# Shaping an antibody against a Verrucomicrobiota nucleotidyltransferase

The surface covered by our antibody Fv ran across helices, a short strand and the neighboring loops of a nucleotidyltransferase from Verrucomicrobiota. Phenylalanines and methionines lay there among charged and polar side chains. Every structure and every change in binding that we will discuss was predicted by a computational model, and none was measured.

The target sequence: MKNKHTILQIIRGIEPEIRDFGVANLWMFGSAARDETIIHDVDFLVEFVDRPSFMAFMNLKFFLEEKIGMPVDLFTKQSCPDRFMRRIKSDLLHVA

The starting antibody: VH: EVQLVESGGGLVQPGGSLRLSCAASGFEDDDGVTHWVRQAPGKGLEWVAYILLGSGSTSYADSVKGRFTISADTSKNTAYLQMNSLRAEDTAVYYCARLGDYGAFPTDYWGQGTLVTVSS VL: DIQMTQSPSSLSASVGDRVTITCRASQSVRSRVAWYQQKPGKAPKLLIYSKISDLSGVPSRFSGSRSGTDFTLTISSLQPEDFATYYCQQEYSTDFELTFGQGTKVEIK

Modelled complex:
Amino acid sequence: MKNKHTILQIIRGIEPEIRDFGVANLWMFGSAARDETIIHDVDFLVEFVDRPSFMAFMNLKFFLEEKIGMPVDLFTKQSCPDRFMRRIKSDLLHVA
Amino acid sequence: EVQLVESGGGLVQPGGSLRLSCAASGFEDDDGVTHWVRQAPGKGLEWVAYILLGSGSTSYADSVKGRFTISADTSKNTAYLQMNSLRAEDTAVYYCARLGDYGAFPTDYWGQGTLVTVSS
Amino acid sequence: DIQMTQSPSSLSASVGDRVTITCRASQSVRSRVAWYQQKPGKAPKLLIYSKISDLSGVPSRFSGSRSGTDFTLTISSLQPEDFATYYCQQEYSTDFELTFGQGTKVEIK
């Protein structure tokens, strides 16, 4: 199980590959962003330069899971309902 | 509006064949995943198969491998489930579905279901 | 392969009760769980995706939680319209294969 610092180091090391997926911005949120004692998964909010295909989105999710070695929940900023965005706003940590 | 509509269900004898259709409308992107999920009378949900619409890649539950074939015609926005060598235990309502989320927040789409009865 | 063990298989409860349904994933570390509600004669409807309970049209009394490989659906105050069968489902286990739990039938006393 990895902590916030280790996860951020991994993300920093793979930033060029993240950009190759067409990512404009990536934020972490939830228990990992709050650096909780027990982190079971890593939550990301992503903004793409252009709307991704289904497989482009899924391939980014699988890539992050592979590199981090933990389950990843991935959401596009564009598609999140306002209620969800309000709930996570205070947790958002810009990571790429 | 986004819709999935199944058709092709009916009564068939053991050993027979049937082809189900799943017509999709209102989806903006065609490279997602279409599933077939079935439910025997009074029983739970059972995943049957998927197809990746972009690549044509498929996968099947062990219970149907070698007997069922999923395919798609993207020009008609329609997926198919060809069911061969049907058995009594294949009797179920068959749903087509797009589950999980595509580039977005989680959302599910289900058809209304089509009944397949395998009986003498 | 991946199995989802859901419990209980059925329960009876009164309006206002707190109801808890549990689903255990097998040893797959990448498992996520969705929860579906199915009313008689209808297609299933997504209630909870992983631990996300902000889905459109889903009452706030439904919530999901996780502890290791144990996933829990909670209905904080059962209502008459919650009479249904609930399924957990693992999404994206190895590719896009799905696995459903066997279901939990919730009956209102």

Numbering runs sequentially along each chain, without an antibody numbering scheme. I will call antibody residues heavy or light, so a residue with neither label belongs to the target. Each variant was made from, and compared with, the best design up to that point, which I will call the parent sequence.

## 1. Heavy V33W and light K51Y

We begin with heavy V33W and light K51Y, which the calculation strongly disfavored. Heavy V33, in CDR-H1, had rested against F54, while light K51, in CDR-L2, had formed salt bridges with D41 and D43. The variant could not be placed reliably. Tryptophan may have crowded F54, and tyrosine lacked the charge to pair with the aspartates.

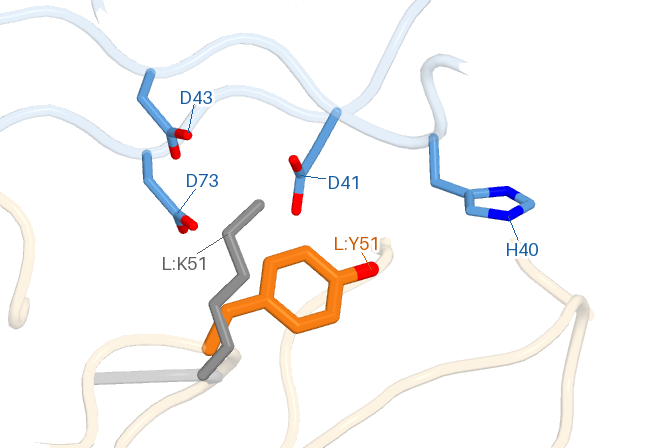
Light K51Y is overlaid on the earlier pose near H40, D41, D43 and D73, with the old side chain gray, the new one orange and target residues blue. Throughout, dashed lines are the polar contacts of just the one model drawn; the text goes by what most predictions agree on, which may be fewer bonds.

## 2. Heavy F105Y, light V29Y and light F96L

Heavy F105Y, light V29Y and light F96L together underperformed in silico. In CDR-L3, light F96 had covered F54, M55, M58 and F62, but the smaller leucine reached only F54. In CDR-H3, heavy F105 had lain against F75, S79, C80, P81 and F84, whereas tyrosine merely grazed S79. Light position 29 made no lasting contact either way, so reduced hydrophobic burial seemed the likely cost.

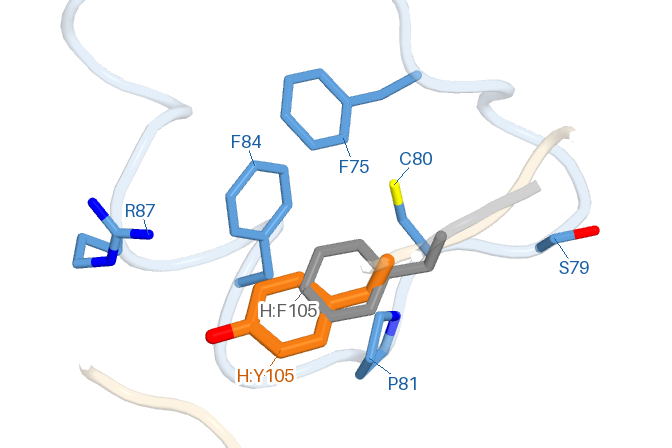
Heavy F105Y is shown with target F75, S79, C80, P81 and F84.

## 3. Heavy D101E, heavy G103F and light Y92T

Combining heavy D101E, heavy G103F and light Y92T left the prediction about level. The new phenylalanine in CDR-H3 leaned on R51 and P52, while heavy E101 lost the aspartate's faint contacts with F54, F57 and M58. Light position 92 stayed unengaged. Added contact brought no net advantage, and the parent sequence stayed.

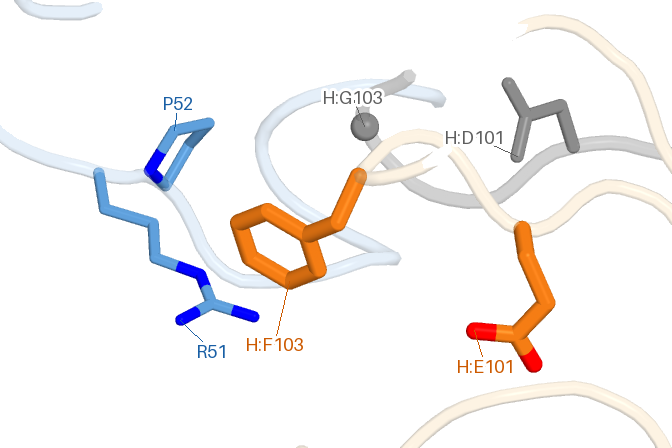
Heavy G103F and heavy D101E appear near target R51 and P52, with the old binder overlaid on the new pose.

## 4. Heavy V33A, heavy F105I and light R30L

The calculation disfavored heavy V33A, heavy F105I and light R30L. No dependable pose emerged, so we can reason only from the old contacts. Alanine offered F54 less surface than valine, and isoleucine may have fitted poorly around F75 and F84. Light R30, in CDR-L1, had only brushed E65, G69 and P71.

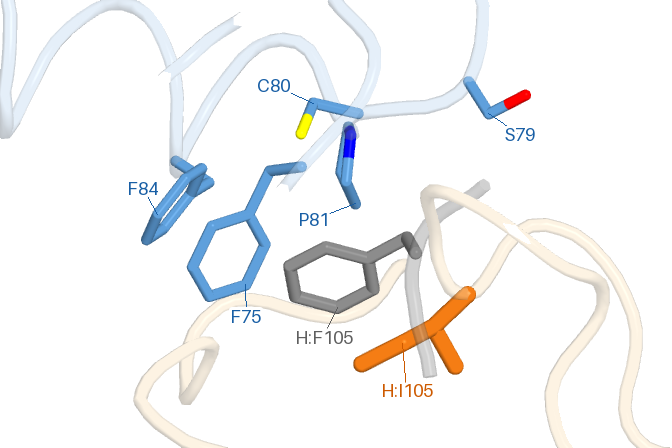
Heavy F105I is shown beside target F75, P81 and F84.

## 5. Heavy A104G, heavy F105Y and light R30S

Heavy A104G, heavy F105Y and light R30S performed much like the parent sequence in silico and were not kept. This time the tyrosine held on to S79, C80, P81 and F84, losing F75 but adding a hydrogen bond from its backbone to S79. The other mutations altered only marginal contacts. Tyrosine thus looked tolerable here, which cast suspicion on light F96L in variant 2.

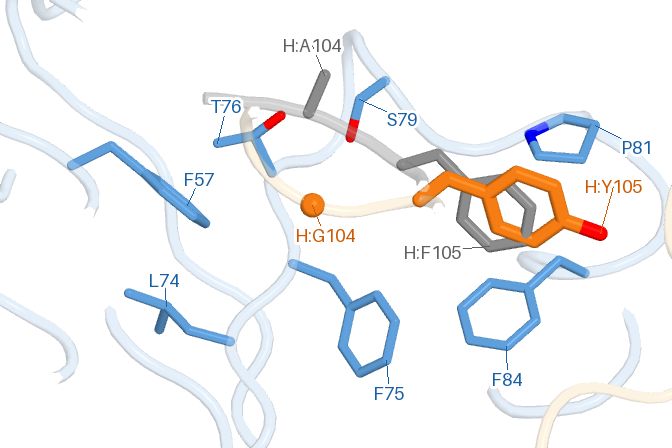
Heavy F105Y and heavy A104G appear with target F57, F75, S79, P81 and F84.

## 6. Heavy L52F, heavy G103I and light S53G

Next came heavy L52F, heavy G103I and light S53G, and the variant underperformed in silico. In CDR-H2, heavy F52 added F54 to the leucine's contact with M55. The backbone of heavy I103 hydrogen-bonded to S79, and light G53 skimmed R87. However, heavy D31 lost its hydrogen bond to the F54 backbone, which may have outweighed those gains.

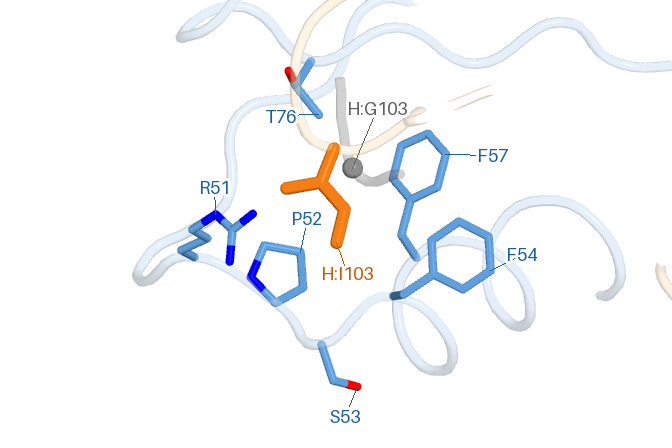
Heavy G103I is shown among target R51, P52, F54, F57 and T76.

## 7. Heavy D31Y, light K51Y and light I52F

Heavy D31Y, light K51Y and light I52F were heavily disfavored by the calculation. Heavy D31, in CDR-H1, had hydrogen-bonded to S53 and the backbone of F54 and M55, at the start of a helix, where aspartate is typically well suited. Light I52 had touched F75 and F84. The model settled on no clear pose, plausibly because three rings added bulk while two charged anchors disappeared.

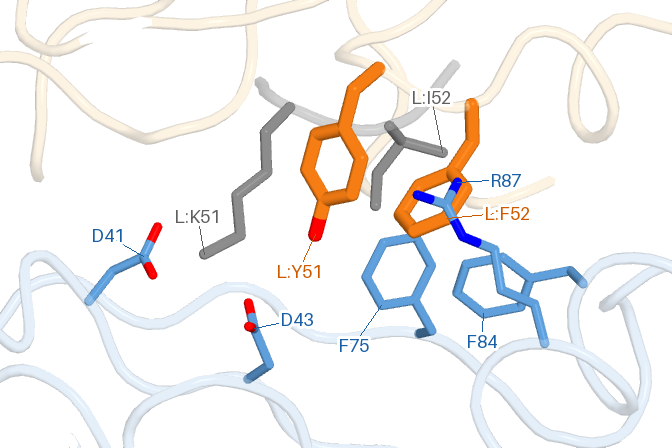
Light I52F and light K51Y appear with target D41, D43, F75 and F84.

## 8. Light R32F, light K51S and light D54E

With light R32F, light K51S and light D54E, the antibody underperformed badly in silico. Light R32 had lain against K61 and hydrogen-bonded to the V72 backbone, and light D54 had paired with R87. The new arrangement was too uncertain to read. Lost salt bridges from light K51 were again a suspect, though that residue had never been changed alone.

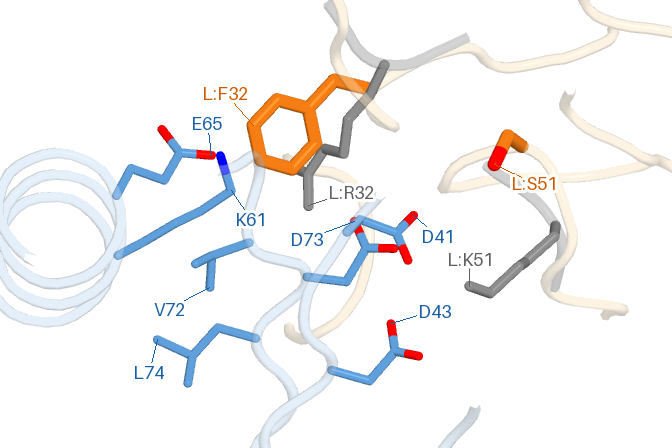
Light R32F and light K51S are overlaid on the earlier pose near target D41, D43, K61 and V72.

## 9. Light R32S, light S53M and light T94R

Light R32S, light S53M and light T94R were favored by the calculation, and all three entered the parent sequence. Serine in CDR-L1 gave up the hydrogen bond to V72 but removed a positive charge beside K61. Light R94 reached F62, where threonine had made no steady contact, and light M53 grazed R87. Relief of repulsion and the new packing may both have helped, even as heavy F105 left F75, C80 and P81.

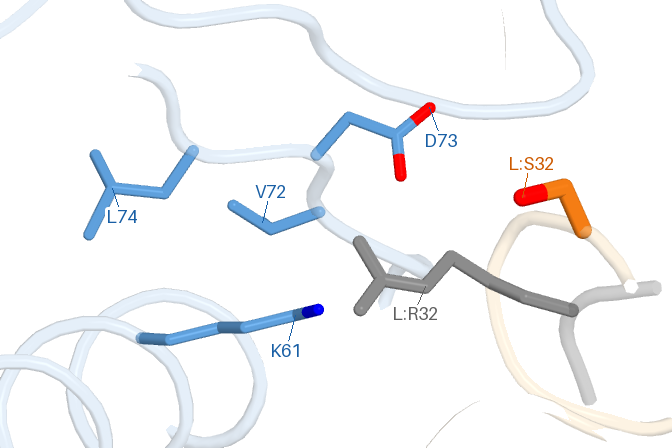
Light R32S is shown with target K61, V72, D73 and L74.

## 10. Heavy G100V, light M53S and light R94K

The calculation sharply disfavored heavy G100V, light M53S and light R94K. It offered no trustworthy pose. Heavy G100 had sat just within reach of F54, and a branched valine may have distorted CDR-H3. Lysine kept the charge of light R94 but lacked its flat guanidinium group, which may have suited F62. Light M53S simply restored the starting residue.

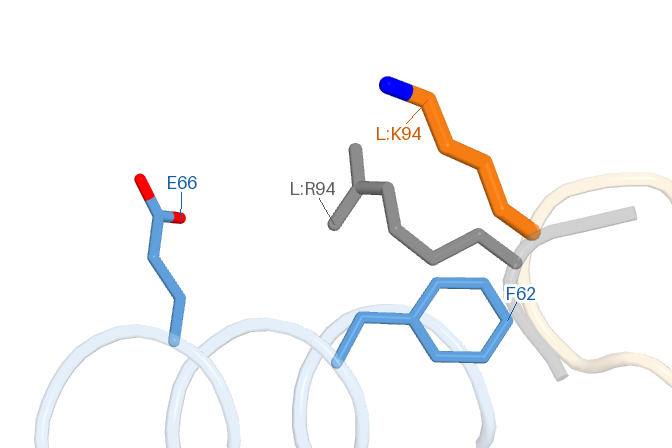
Light R94K appears beside target F62 and E66.

## 11. Heavy A104N and heavy F105G

The pair heavy A104N and heavy F105G outperformed the parent sequence in silico and was carried forward. By then, heavy F105 had been lying on S53, F54 and F57, and glycine retained only glancing contacts, with T76 and S79. Heavy position 104 exchanged F57 for R51, while light S50 settled against D73 and F75. Perhaps a smaller, more flexible CDR-H3 let the light chain sit better, although the contacts did not clearly explain the gain.

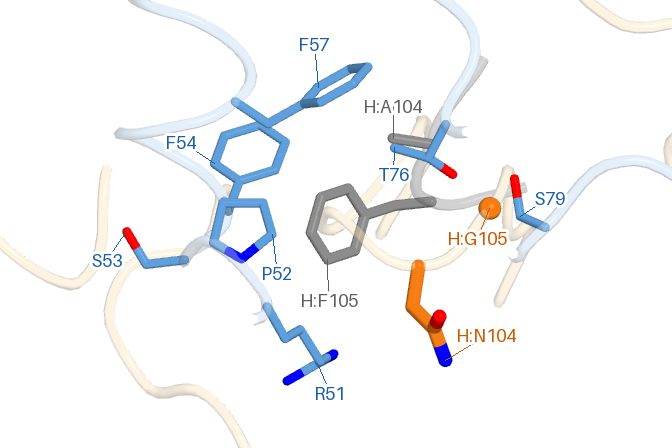
Heavy F105G and heavy A104N are shown with target R51, F54, F57, T76 and S79.

## 12. Light R30N and light F96P

Light R30N with light F96P underperformed by a wide margin in silico. The asparagine remained peripheral, like the arginine before it. Proline kept F54 but surrendered M55, M58 and F62, and heavy D31 lost hydrogen bonds to S53 and F54. Uncovering that hydrophobic helix face was probably the larger problem.

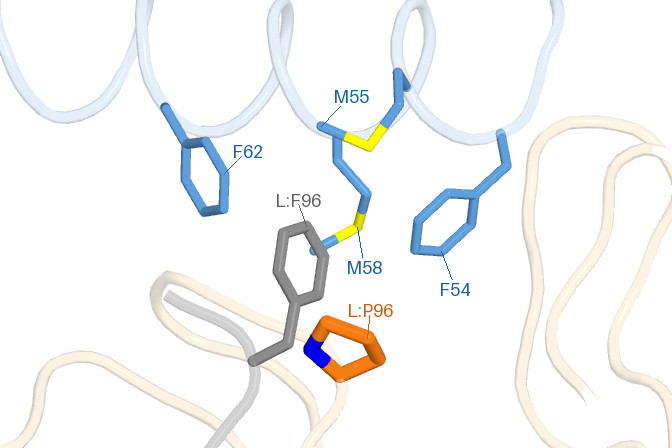
Light F96P is shown against target F54, M55, M58 and F62.

## 13. Light S31M, light S56G and light F96K

Light S31M, light S56G and light F96K were strongly disfavored by the calculation. The two serines had made little or no contact, and the variant found no convincing placement. I would suspect the lysine, which brought a charge to where a ring had nestled among phenylalanines and methionines.

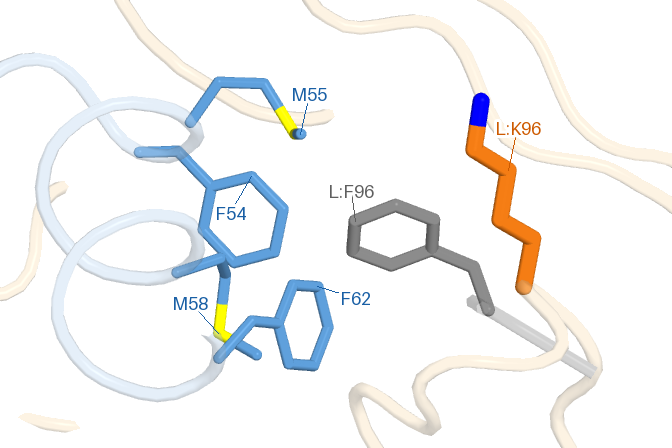
Light F96K appears with target F54, M55, M58 and F62.

## 14. Heavy F27W, light I52Y and light L55F

The calculation favored heavy F27W, light I52Y and light L55F, giving us a new parent sequence. In CDR-L2, light L55 had only skimmed P81 and R83, but phenylalanine covered F75, C80, P81 and F84, the patch once occupied by heavy F105. The pose shifted, light Y52 met F75, and light K51 hydrogen-bonded to the L74 backbone. Heavy W27 made no stable contact. Filling that patch with a ring was a plausible source of the gain, though no variant isolated it.

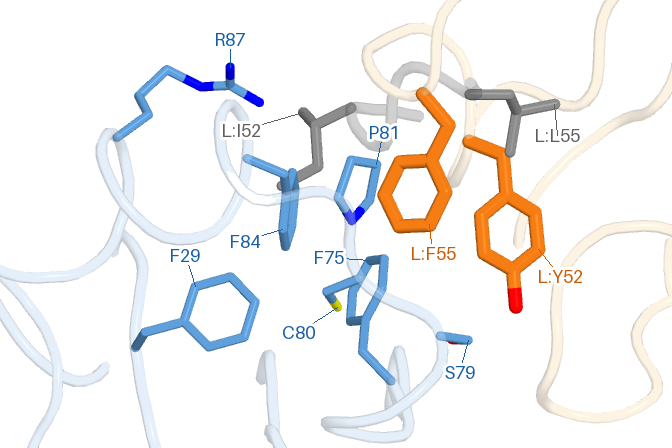
Light L55F and light I52Y are shown with target F75, C80, P81 and F84.

## 15. Heavy G103E, light F55L and light R94Y

Heavy G103E, light F55L and light R94Y greatly underperformed in silico. Leucine let go of the patch around P81. Tyrosine scarcely reached F62, whereas light R94 had packed there, hydrogen-bonded to its backbone and paired with E66. Heavy E103 traded glycine's backbone hydrogen bonds with T76 and S79 for a salt bridge to R51. In the shifted pose, light K51 regained D41 and D43, but these charge pairs apparently could not repay the losses.

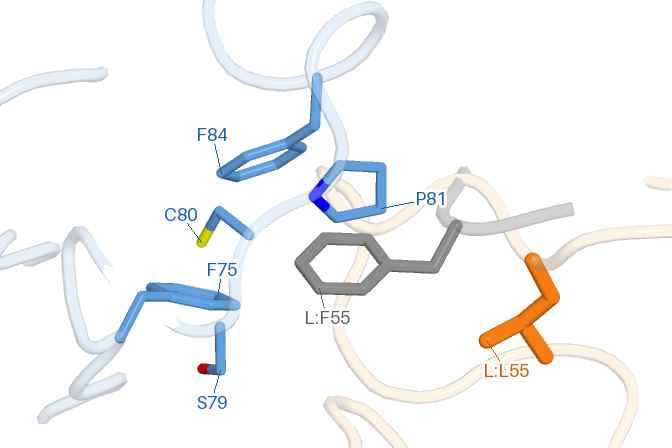
Light F55L appears beside target F75, C80, P81 and F84.

## 16. Light Y52W, light R94G and light F96N

Taken together, light Y52W, light R94G and light F96N were steeply disfavored by the calculation. As the pose moved, tryptophan spread beyond F75 to F29, D43, F84, R87 and I88. Meanwhile, glycine lost the E66 salt bridge, and asparagine held none of light F96's contacts. A richer interface at CDR-L2 seemingly could not replace the grip of CDR-L3.

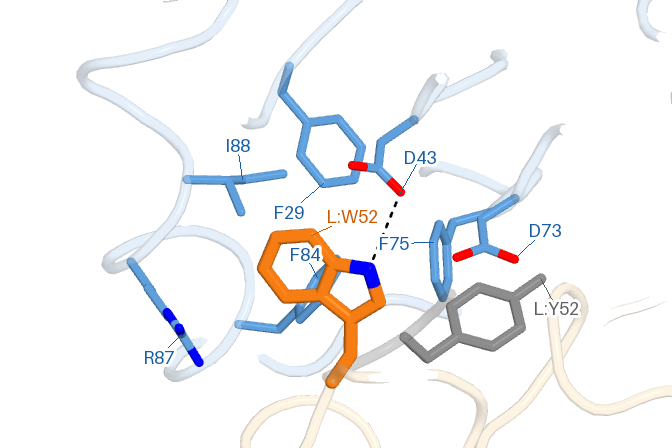
Light Y52W is shown with target F29, D43, F75, F84 and I88, with the old binder overlaid on the new pose.

## 17. Light V29I and light S93Y

The variant carrying light V29I and light S93Y underperformed in silico. Isoleucine lost a faint contact with P71, and tyrosine reached E65, where serine had only brushed F62. Next door, light Y92 lost the contacts it had by then acquired with F54 and M58, so the added ring may have disturbed CDR-L3.

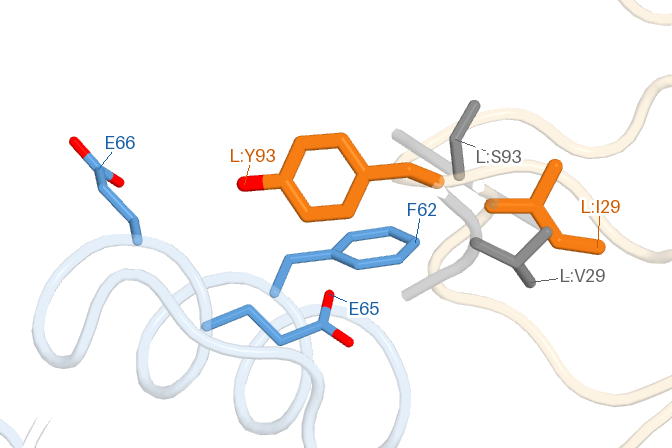
Light S93Y and light V29I appear with target F62, E65 and E66.

## 18. Light Y52F and light Y92E

The calculation disfavored light Y52F with light Y92E. In a shifted pose, phenylalanine added F29, D43 and F84 to its contact with F75. Glutamate, however, abandoned F54 and M58, and heavy Y102 also lost F54. Once more, losses on the hydrophobic helix appeared to outweigh gains elsewhere.

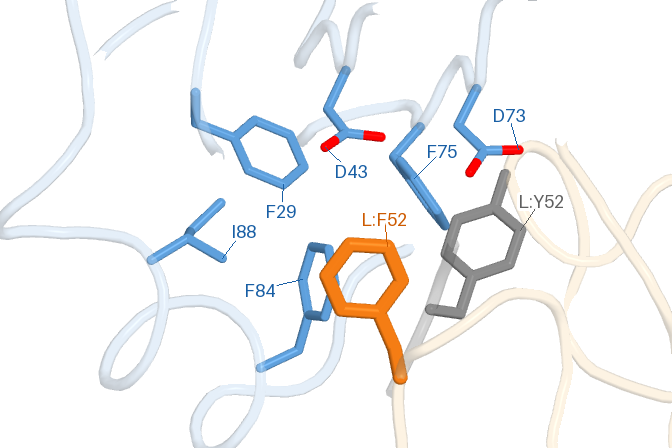
Light Y52F is shown near target F29, D43, F75 and F84, with the old binder overlaid on the new pose.

## What this target wants from a binder

Variant 14 was the best design, and it far outperformed the starting antibody in silico. It carried heavy F27W, A104N and F105G, together with light R32S, I52Y, S53M, L55F and T94R.

The final sequence: VH: EVQLVESGGGLVQPGGSLRLSCAASGWEDDDGVTHWVRQAPGKGLEWVAYILLGSGSTSYADSVKGRFTISADTSKNTAYLQMNSLRAEDTAVYYCARLGDYGNGPTDYWGQGTLVTVSS VL: DIQMTQSPSSLSASVGDRVTITCRASQSVRSSVAWYQQKPGKAPKLLIYSKYMDFSGVPSRFSGSRSGTDFTLTISSLQPEDFATYYCQQEYSRDFELTFGQGTKVEIK

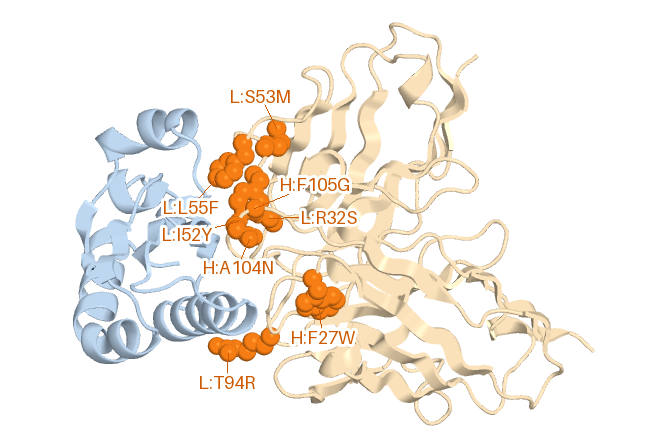
The final complex is shown with the target pale blue, the binder pale orange and side chains that differ from the start as orange spheres.

The predictions favored aromatic cover on two hydrophobic patches. On the helix bearing F54, M55, M58 and F62, light F96 was central, supported by light Y92 and by heavy V33, L52 and Y102. Around F75, C80, P81 and F84, light F55 supplied the main ring, with light Y52 alongside.

Around those patches, the favored design placed well-matched polar groups. Heavy D31 met the start of the helix, the backbone of heavy G103 met T76 and S79, and light K51 reached the L74 backbone. Salt bridges joined light D54 to R87, light E91 to K61, and light R94 to E66.

Because mutations always came in groups, the lessons for single positions remain inferences. Still, every variant that replaced light F96, light K51, heavy V33 or the acquired light R94 was disfavored. The predictions favored keeping those side chains, avoiding a positive charge beside K61, and adding bulk only where the existing hold on the helix survived.